Nanobody variants against a CSD domain-containing protein

The target is a CSD domain-containing protein from Gammaproteobacteria.

Target sequence: MLEGTVKWFNNPKGYGFIQAQEATENQDVLIHYSVIEMEGFKTLKAGQSVQFEIGQGPKGLIATKVIPGNSGEQSGDKQGDTPASREESLPA

Starting nanobody, numbered sequentially rather than by an antibody scheme: QLQLVESGGGLVQAGGSMRLSCAASGSFSIEDVGWHRQAPGKQRELVAAIAEDEEYYDDSVKGRFTISRDNTKNTVYLQMNSLKVEDTAVYYCARPDLEGSLGLYWGQGTQVTVSS

The two are predicted to dock like this:
């Protein structure tokens, strides 16, 4: 299994690209939603960490299996620490 | 058979602007398209994309590049402003194939050279 970060994922079309962490020199890997191992609607978010397997397709590398990250679902936090997040319950 | 044709590349001075075009051949409609680039000694990487109503820009080009689609001309454009030497690359447009063999339909590429 390789490690990488989701560069972009388009939900309506169900495809996107993963940037492999150290497997290749910034080579982007095409991902289709059908290989994402998760329950429910299969989707990813930009910056999300993933583990994945790659195969060589006729027009470049493709992901053949993708496991969403378990602890780093917001690994692409460019705006790391916003403090003061007040969350009031709806039923107030 | 779908063919994508890039045009608009060439030599430009740093700080200059250039617009690339990507057109679909035949009776095919251009739809979702990404622009990828391959700099010398680097792998091909996505720099901008347009899919449905969503636009994507790599951080290295945000604020300088703009992708747009003109369905009446069946063409996608990449407007590149404030060009830097590190933007030198072969630029390819690509459209996903999500029904046949999974992958991308690629154009032939157009060279963009930014001189200092």

Nothing here was measured in an experiment; all structures and binding effects are computational predictions.

1. The binder's Glu52, in CDR2, rests against the target's Pro12 and forms a salt bridge with Lys13. What happens when Glu52Asp shortens it? Prediction: The candidate is about level with the starting design, which remains the reference. Asp52 keeps Pro12 but loses Lys13, suggesting that this salt bridge contributes little.

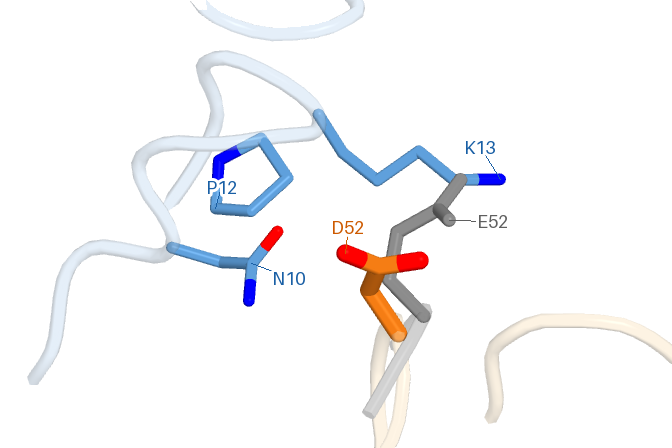
Glu52Asp near the target's Asn10, Pro12 and Lys13, with the old side chain gray, the new one orange and target residues blue. The close-ups each come from a single predicted structure, whose polar contacts are dashed; only those that persist from model to model count as bonds in the text.

2. Leu104, in the binder's CDR3, lies against the target's Phe17 and Leu30. How does the bulkier Leu104Trp fare? Prediction: It is a far poorer predicted binder, and the reference stays. No reliable complex emerges, so the reason is uncertain, but an indole may be too large for the space leucine fills.

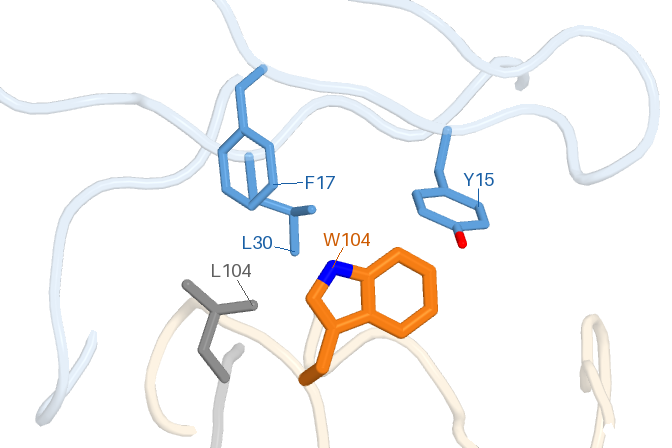
Leu104Trp with the target's Tyr15, Phe17 and Leu30.

3. In CDR3, Gly103 only grazes the target's Leu30, and Tyr105 just brushes its Lys59. What do Gly103Pro and Tyr105Phe do together? Prediction: The pair underperforms badly in silico and is dropped. The binder cannot be placed with confidence. Proline might restrict a backbone that needs glycine's freedom, but the two changes cannot be judged separately.

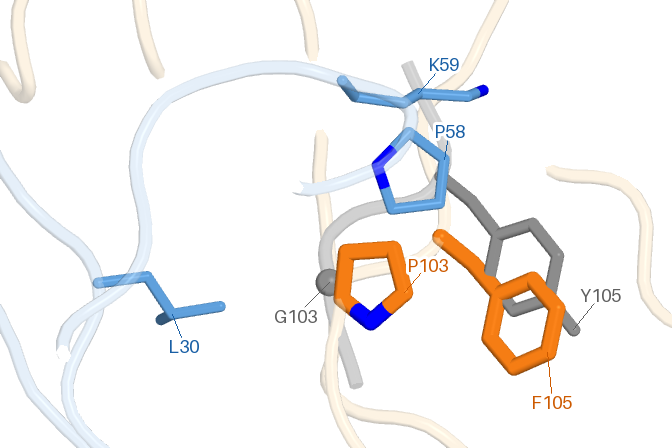
Gly103Pro and Tyr105Phe with the target's Leu30, Pro58 and Lys59.

4. Leu98, also in CDR3, touches the target's Lys13, Tyr15 and His32. What if Leu98Gly removes the side chain? Prediction: This candidate comes out far behind, so leucine stays. There is no dependable binding arrangement to inspect. Glycine probably gives up useful nonpolar contact and may also loosen the loop.

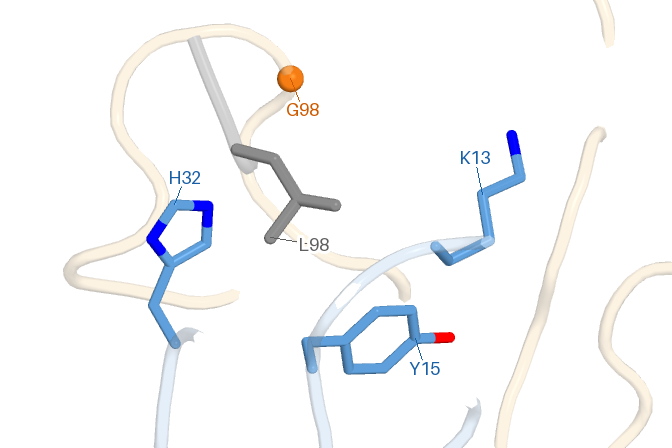
Leu98Gly with the target's Lys13, Tyr15 and His32.

5. Tyr56, in CDR2, lies against the target's Lys7 and Trp8, while the binder's Gly103 skims the target's Leu30. What follows from combining Tyr56Glu and Gly103Val? Prediction: The modelled interaction gets much weaker, and neither change is kept. The complex is too uncertain to interpret. Losing the ring beside Trp8, crowding CDR3 with valine, or both could be responsible.

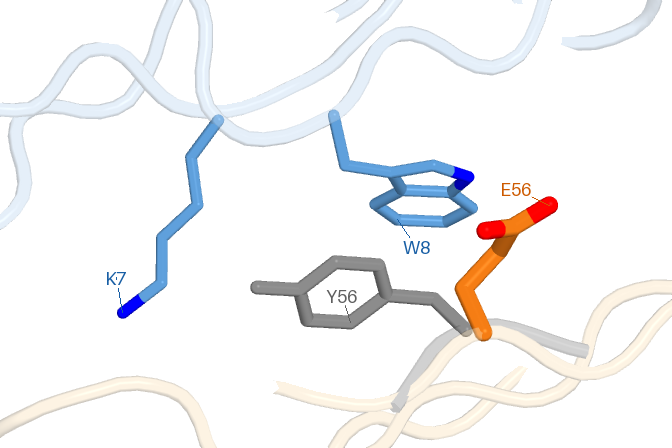
Tyr56Glu, laid onto the earlier design's pose, with the target's Lys7 and Trp8.

6. Pro96, near the start of CDR3, contacts the target's Tyr15. How does Pro96Ile compare? Prediction: It is a better predicted binder and becomes the reference. Ile96 retains Tyr15 and also reaches the target's Leu30, so the branched side chain probably fills this hydrophobic patch more completely.

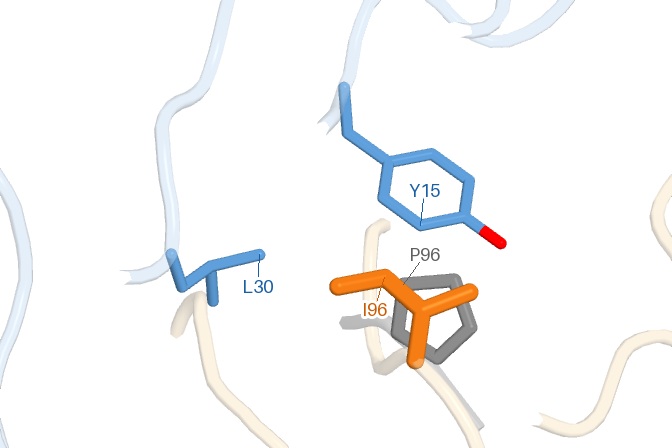
Pro96Ile with the target's Tyr15 and Leu30.

7. The binder's Ile96 now spans the target's Tyr15 and Leu30. Does moving its branch point, with Ile96Leu, matter? Prediction: The candidate is inferior by the score, and isoleucine stays. Leu96 touches the same residues, while the target's Lys59 gains a backbone hydrogen bond with the binder's Glu99 and loses contact with the binder's Tyr105. These contacts do not clearly explain the drop; branching next to the backbone may simply fit better.

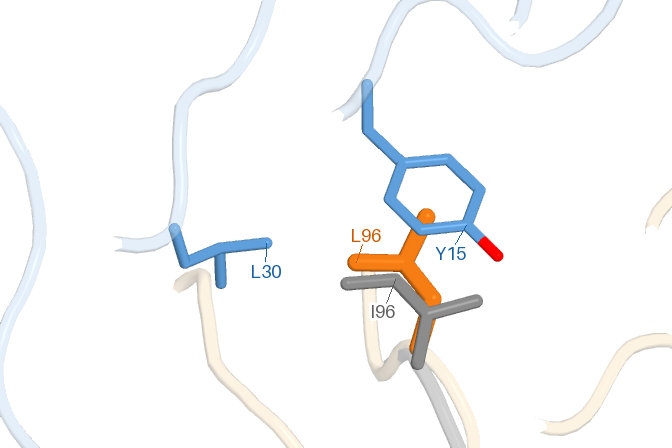
Ile96Leu with the target's Tyr15 and Leu30.

8. The binder's Tyr56 leans on the target's Lys7 and Trp8, whereas Gly100 in CDR3 has no lasting contact. What comes of Tyr56Phe with Gly100Asp? Prediction: The pair outperforms the reference in silico, and both changes are carried forward. Phe56 keeps the same partners, and Asp100 still finds no consistent one. Nearby, the binder's Ser101 gains a hydrogen bond to the target's Lys59, and the binder's Leu102 leaves the target's Leu30. The tyrosine hydroxyl looks dispensable, but neither change can be credited alone.

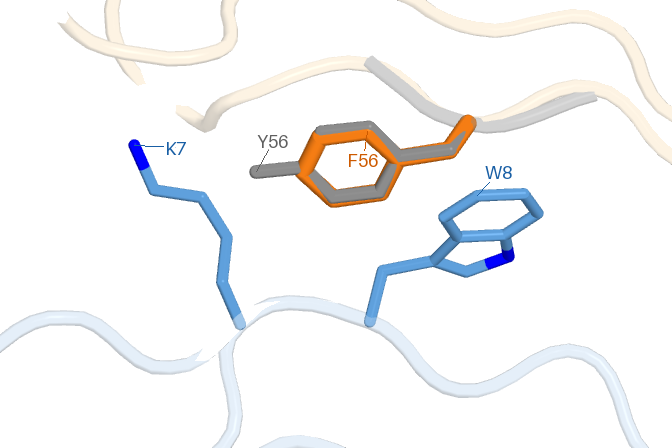
Tyr56Phe with the target's Lys7 and Trp8.

9. What if Ile96Trp puts a large double ring where the binder's isoleucine meets the target's Tyr15 and Leu30? Prediction: The candidate falls far behind and is set aside. No trustworthy complex is obtained. Tryptophan's broad, flat shape may be hard to accommodate where compact isoleucine fits.

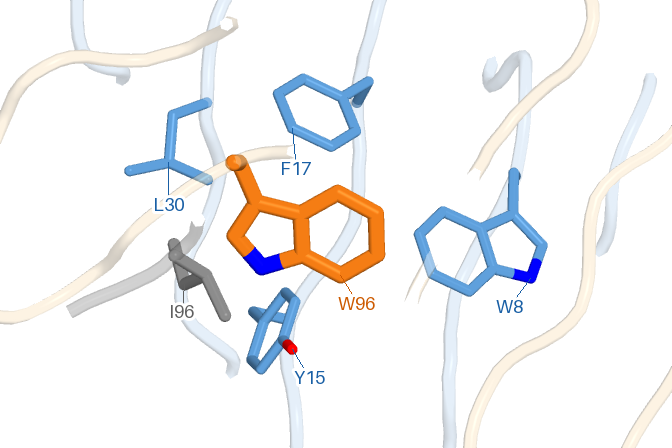
Ile96Trp with the target's Trp8, Tyr15, Phe17 and Leu30.

10. The binder's Phe56 covers the target's Lys7 and Trp8. How does Phe56Ile, hydrophobic but not aromatic, perform? Prediction: The modelled interaction becomes much weaker, so Phe56 stays. Ile56 touches Trp8 but not Lys7, and the binder's Glu54 loses its hold on the target's Trp8 and Asn10. New contacts from the binder's Glu31 and Asp32 to the target's Lys13 and Tyr15, respectively, do not compensate. A flat ring seems better able to span both the lysine chain and the indole.

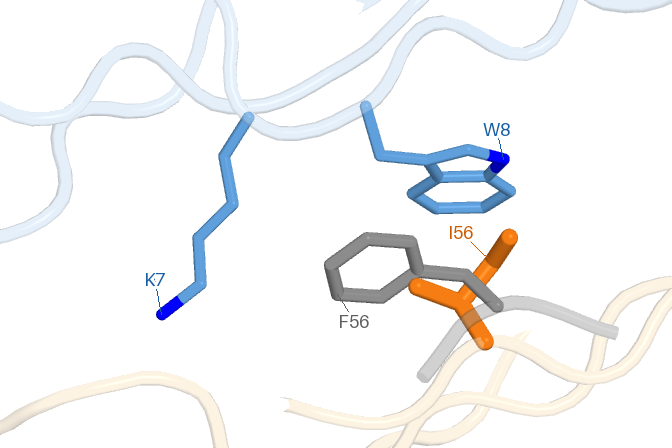
Phe56Ile with the target's Lys7 and Trp8.

11. Ile96His brings a polar ring to the binder position that touches the target's Tyr15 and Leu30. What is the effect? Prediction: It is far inferior by the score and is not kept. His96 hydrogen-bonds to Tyr15 and contacts both it and the target's Phe17, but loses Leu30. The binder's Asp97 and Leu98 also lose packing against the target's Lys59 and Lys13, respectively. A hydrogen bond apparently cannot replace the nonpolar fit.

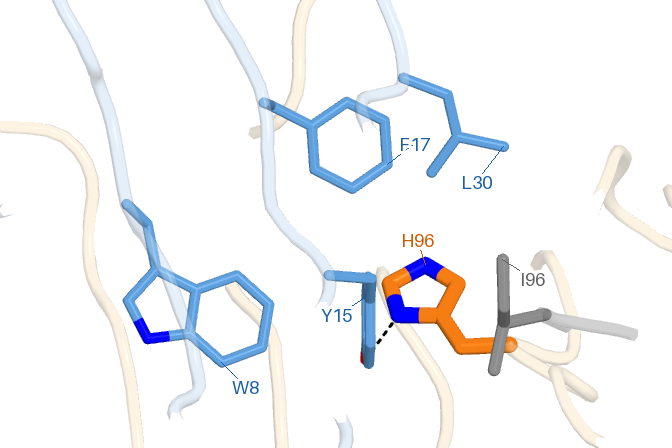
Ile96His with the target's Trp8, Tyr15, Phe17 and Leu30.

12. In the reference, the binder's Gly103 makes only glancing contact with the target's Leu30 and Lys59. What does Gly103Tyr do? Prediction: This is a much poorer predicted binder, and glycine remains. Tyr103 settles against the target's Pro58 and Lys59, but the binder's Asp97 loses its salt bridge to Lys59, and the binder's Arg44 loses its backbone hydrogen bond with the target's Asp28. Despite some gains elsewhere, the added bulk appears to displace more useful interactions.

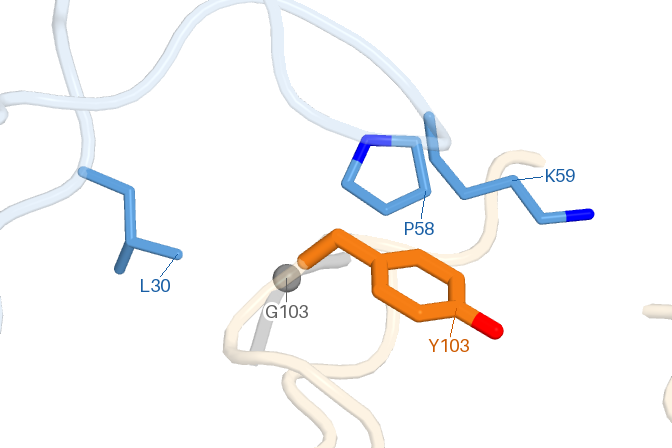
Gly103Tyr with the target's Leu30, Pro58 and Lys59.

13. What happens when Phe56Ala trims the binder's ring beside the target's Lys7 and Trp8 to a methyl group? Prediction: The candidate underperforms by a wide margin in silico, leaving the reference in place. Its position on the target is unresolved. Alanine is probably too small to cover the surface that the ring occupies.

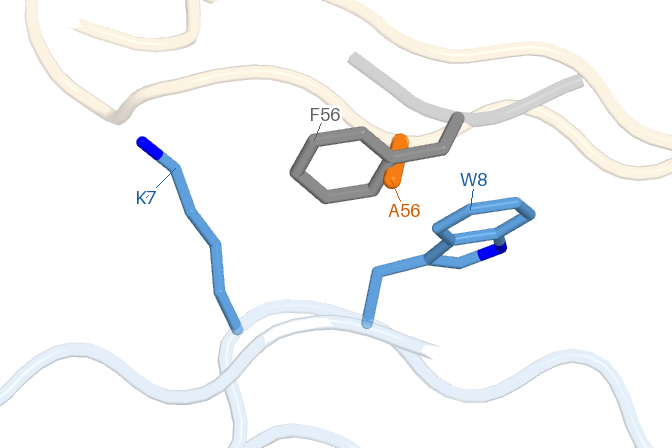
Phe56Ala with the target's Lys7 and Trp8.

14. Leu102, in CDR3, now rests on the target's His32. Where does Leu102Pro leave the design? Prediction: The modelled interaction gets stronger, making this the new reference. Pro102 keeps His32 and adds the target's Ile62. The binder's Asp32 and Glu99 gain hydrogen bonds to the target's Tyr15 and Lys59, respectively, while the binder's Glu52 loses its salt bridge. Proline may steady the loop in a shape that suits this surface.

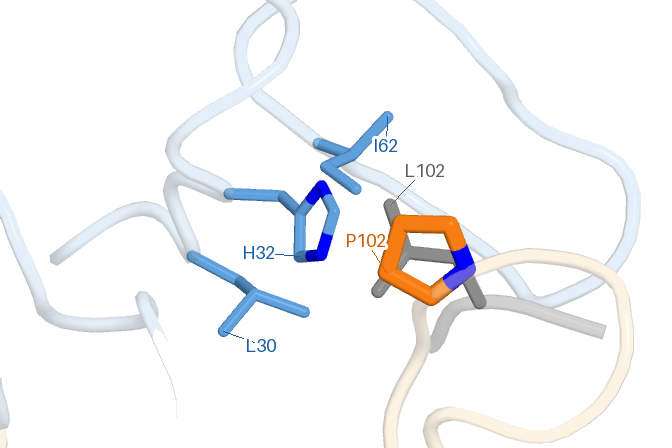
Leu102Pro with the target's Leu30, His32 and Ile62.

15. The binder's Ile96 still sits against the target's Tyr15 and Leu30. How does Ile96Tyr fare? Prediction: It comes out behind, and Ile96 is retained. Tyr96 keeps Tyr15 but trades Leu30 for the target's Phe17, while the binder's Glu31 and Ala51 gain contacts elsewhere. As with histidine, the ring seems to match this patch less well than isoleucine does.

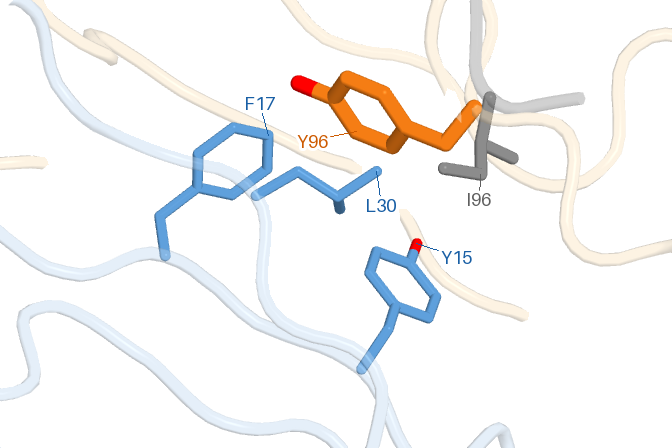
Ile96Tyr with the target's Tyr15, Phe17 and Leu30.

16. The binder's Gly103 lightly touches the target's Leu30 and positively charged Lys59. What does a negative charge, through Gly103Glu, bring? Prediction: The candidate is far inferior by the score and is dropped. Glu103 lies against the target's Pro58 and Lys59 without forming a salt bridge. Meanwhile, the binder's Asp97 loses its bridge to Lys59, and the binder's Asp32 parts from the target's Tyr15. Since tyrosine breaks the same bridge, the likely problem is room or backbone shape more than charge.

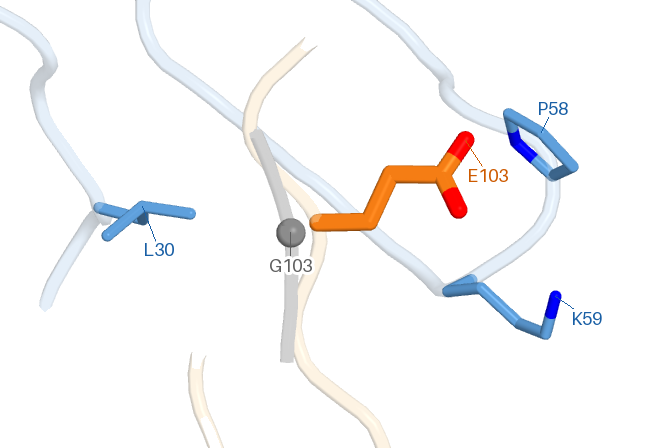
Gly103Glu with the target's Leu30, Pro58 and Lys59.

17. Glu99, in CDR3, makes a backbone hydrogen bond to the target's Lys59. Does Glu99Tyr make a difference? Prediction: The modelled interaction is essentially unchanged, and the reference keeps Glu99. Tyr99 preserves the bond, though the binder's Leu46 loses packing against the target's Lys7. A contact made through the backbone plausibly depends little on the side chain.

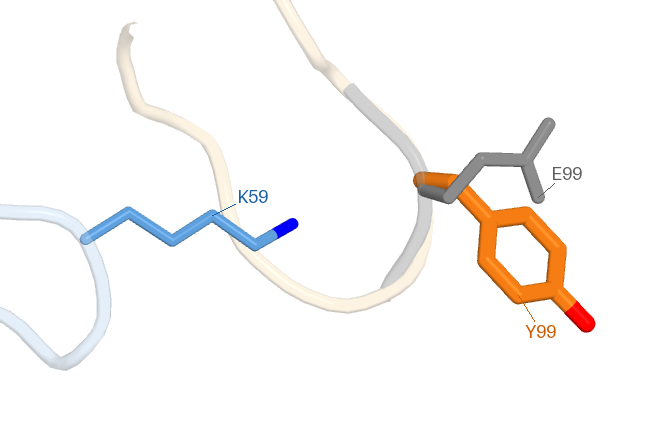
Glu99Tyr with the target's Lys59.

The best design overall is candidate 14, which carries Tyr56Phe, Pro96Ile, Gly100Asp and Leu102Pro. It is a far better predicted binder than the start, and its interface is modelled with confidence.

Final sequence: QLQLVESGGGLVQAGGSMRLSCAASGSFSIEDVGWHRQAPGKQRELVAAIAEDEEFYDDSVKGRFTISRDNTKNTVYLQMNSLKVEDTAVYYCARIDLEDSPGLYWGQGTQVTVSS

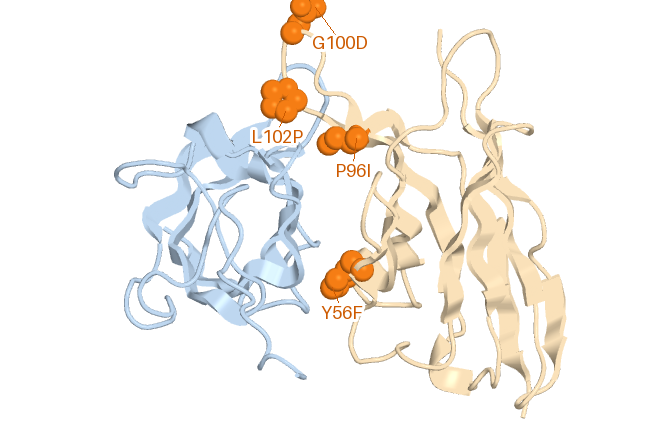
The whole final complex, with the target pale blue, the binder pale orange and side chains that differ from the start as orange spheres.

The predictions favor a binder that covers the target's exposed aromatic and aliphatic residues with closely fitting side chains. At binder position 56, they favor an aromatic ring against the target's Lys7 and Trp8. In CDR3, they favor isoleucine at 96 against the target's Tyr15 and Leu30, leucine at 98 beside its Lys13, proline at 102 against its His32 and Ile62, and leucine at 104 over its Phe17 and Leu30.

Polar contacts surround this core in the final model. The binder's Asp32, Asp58 and Asp97 form salt bridges with the target's Lys13, Lys7 and Lys59, respectively, and framework residues Arg44 and Leu46 make backbone hydrogen bonds with the target's Asp28. None of these binder positions is varied, so their importance is inferred from the structure alone. Binder positions 52 and 99 each tolerate the one alternative tried.

The predictions argue against rings at binder position 96, tryptophan at 104, losing the ring at 56, stripping the side chain from 98, and replacing the glycine at 103. On this target, a new contact appears most useful when it leaves the surrounding fit largely intact.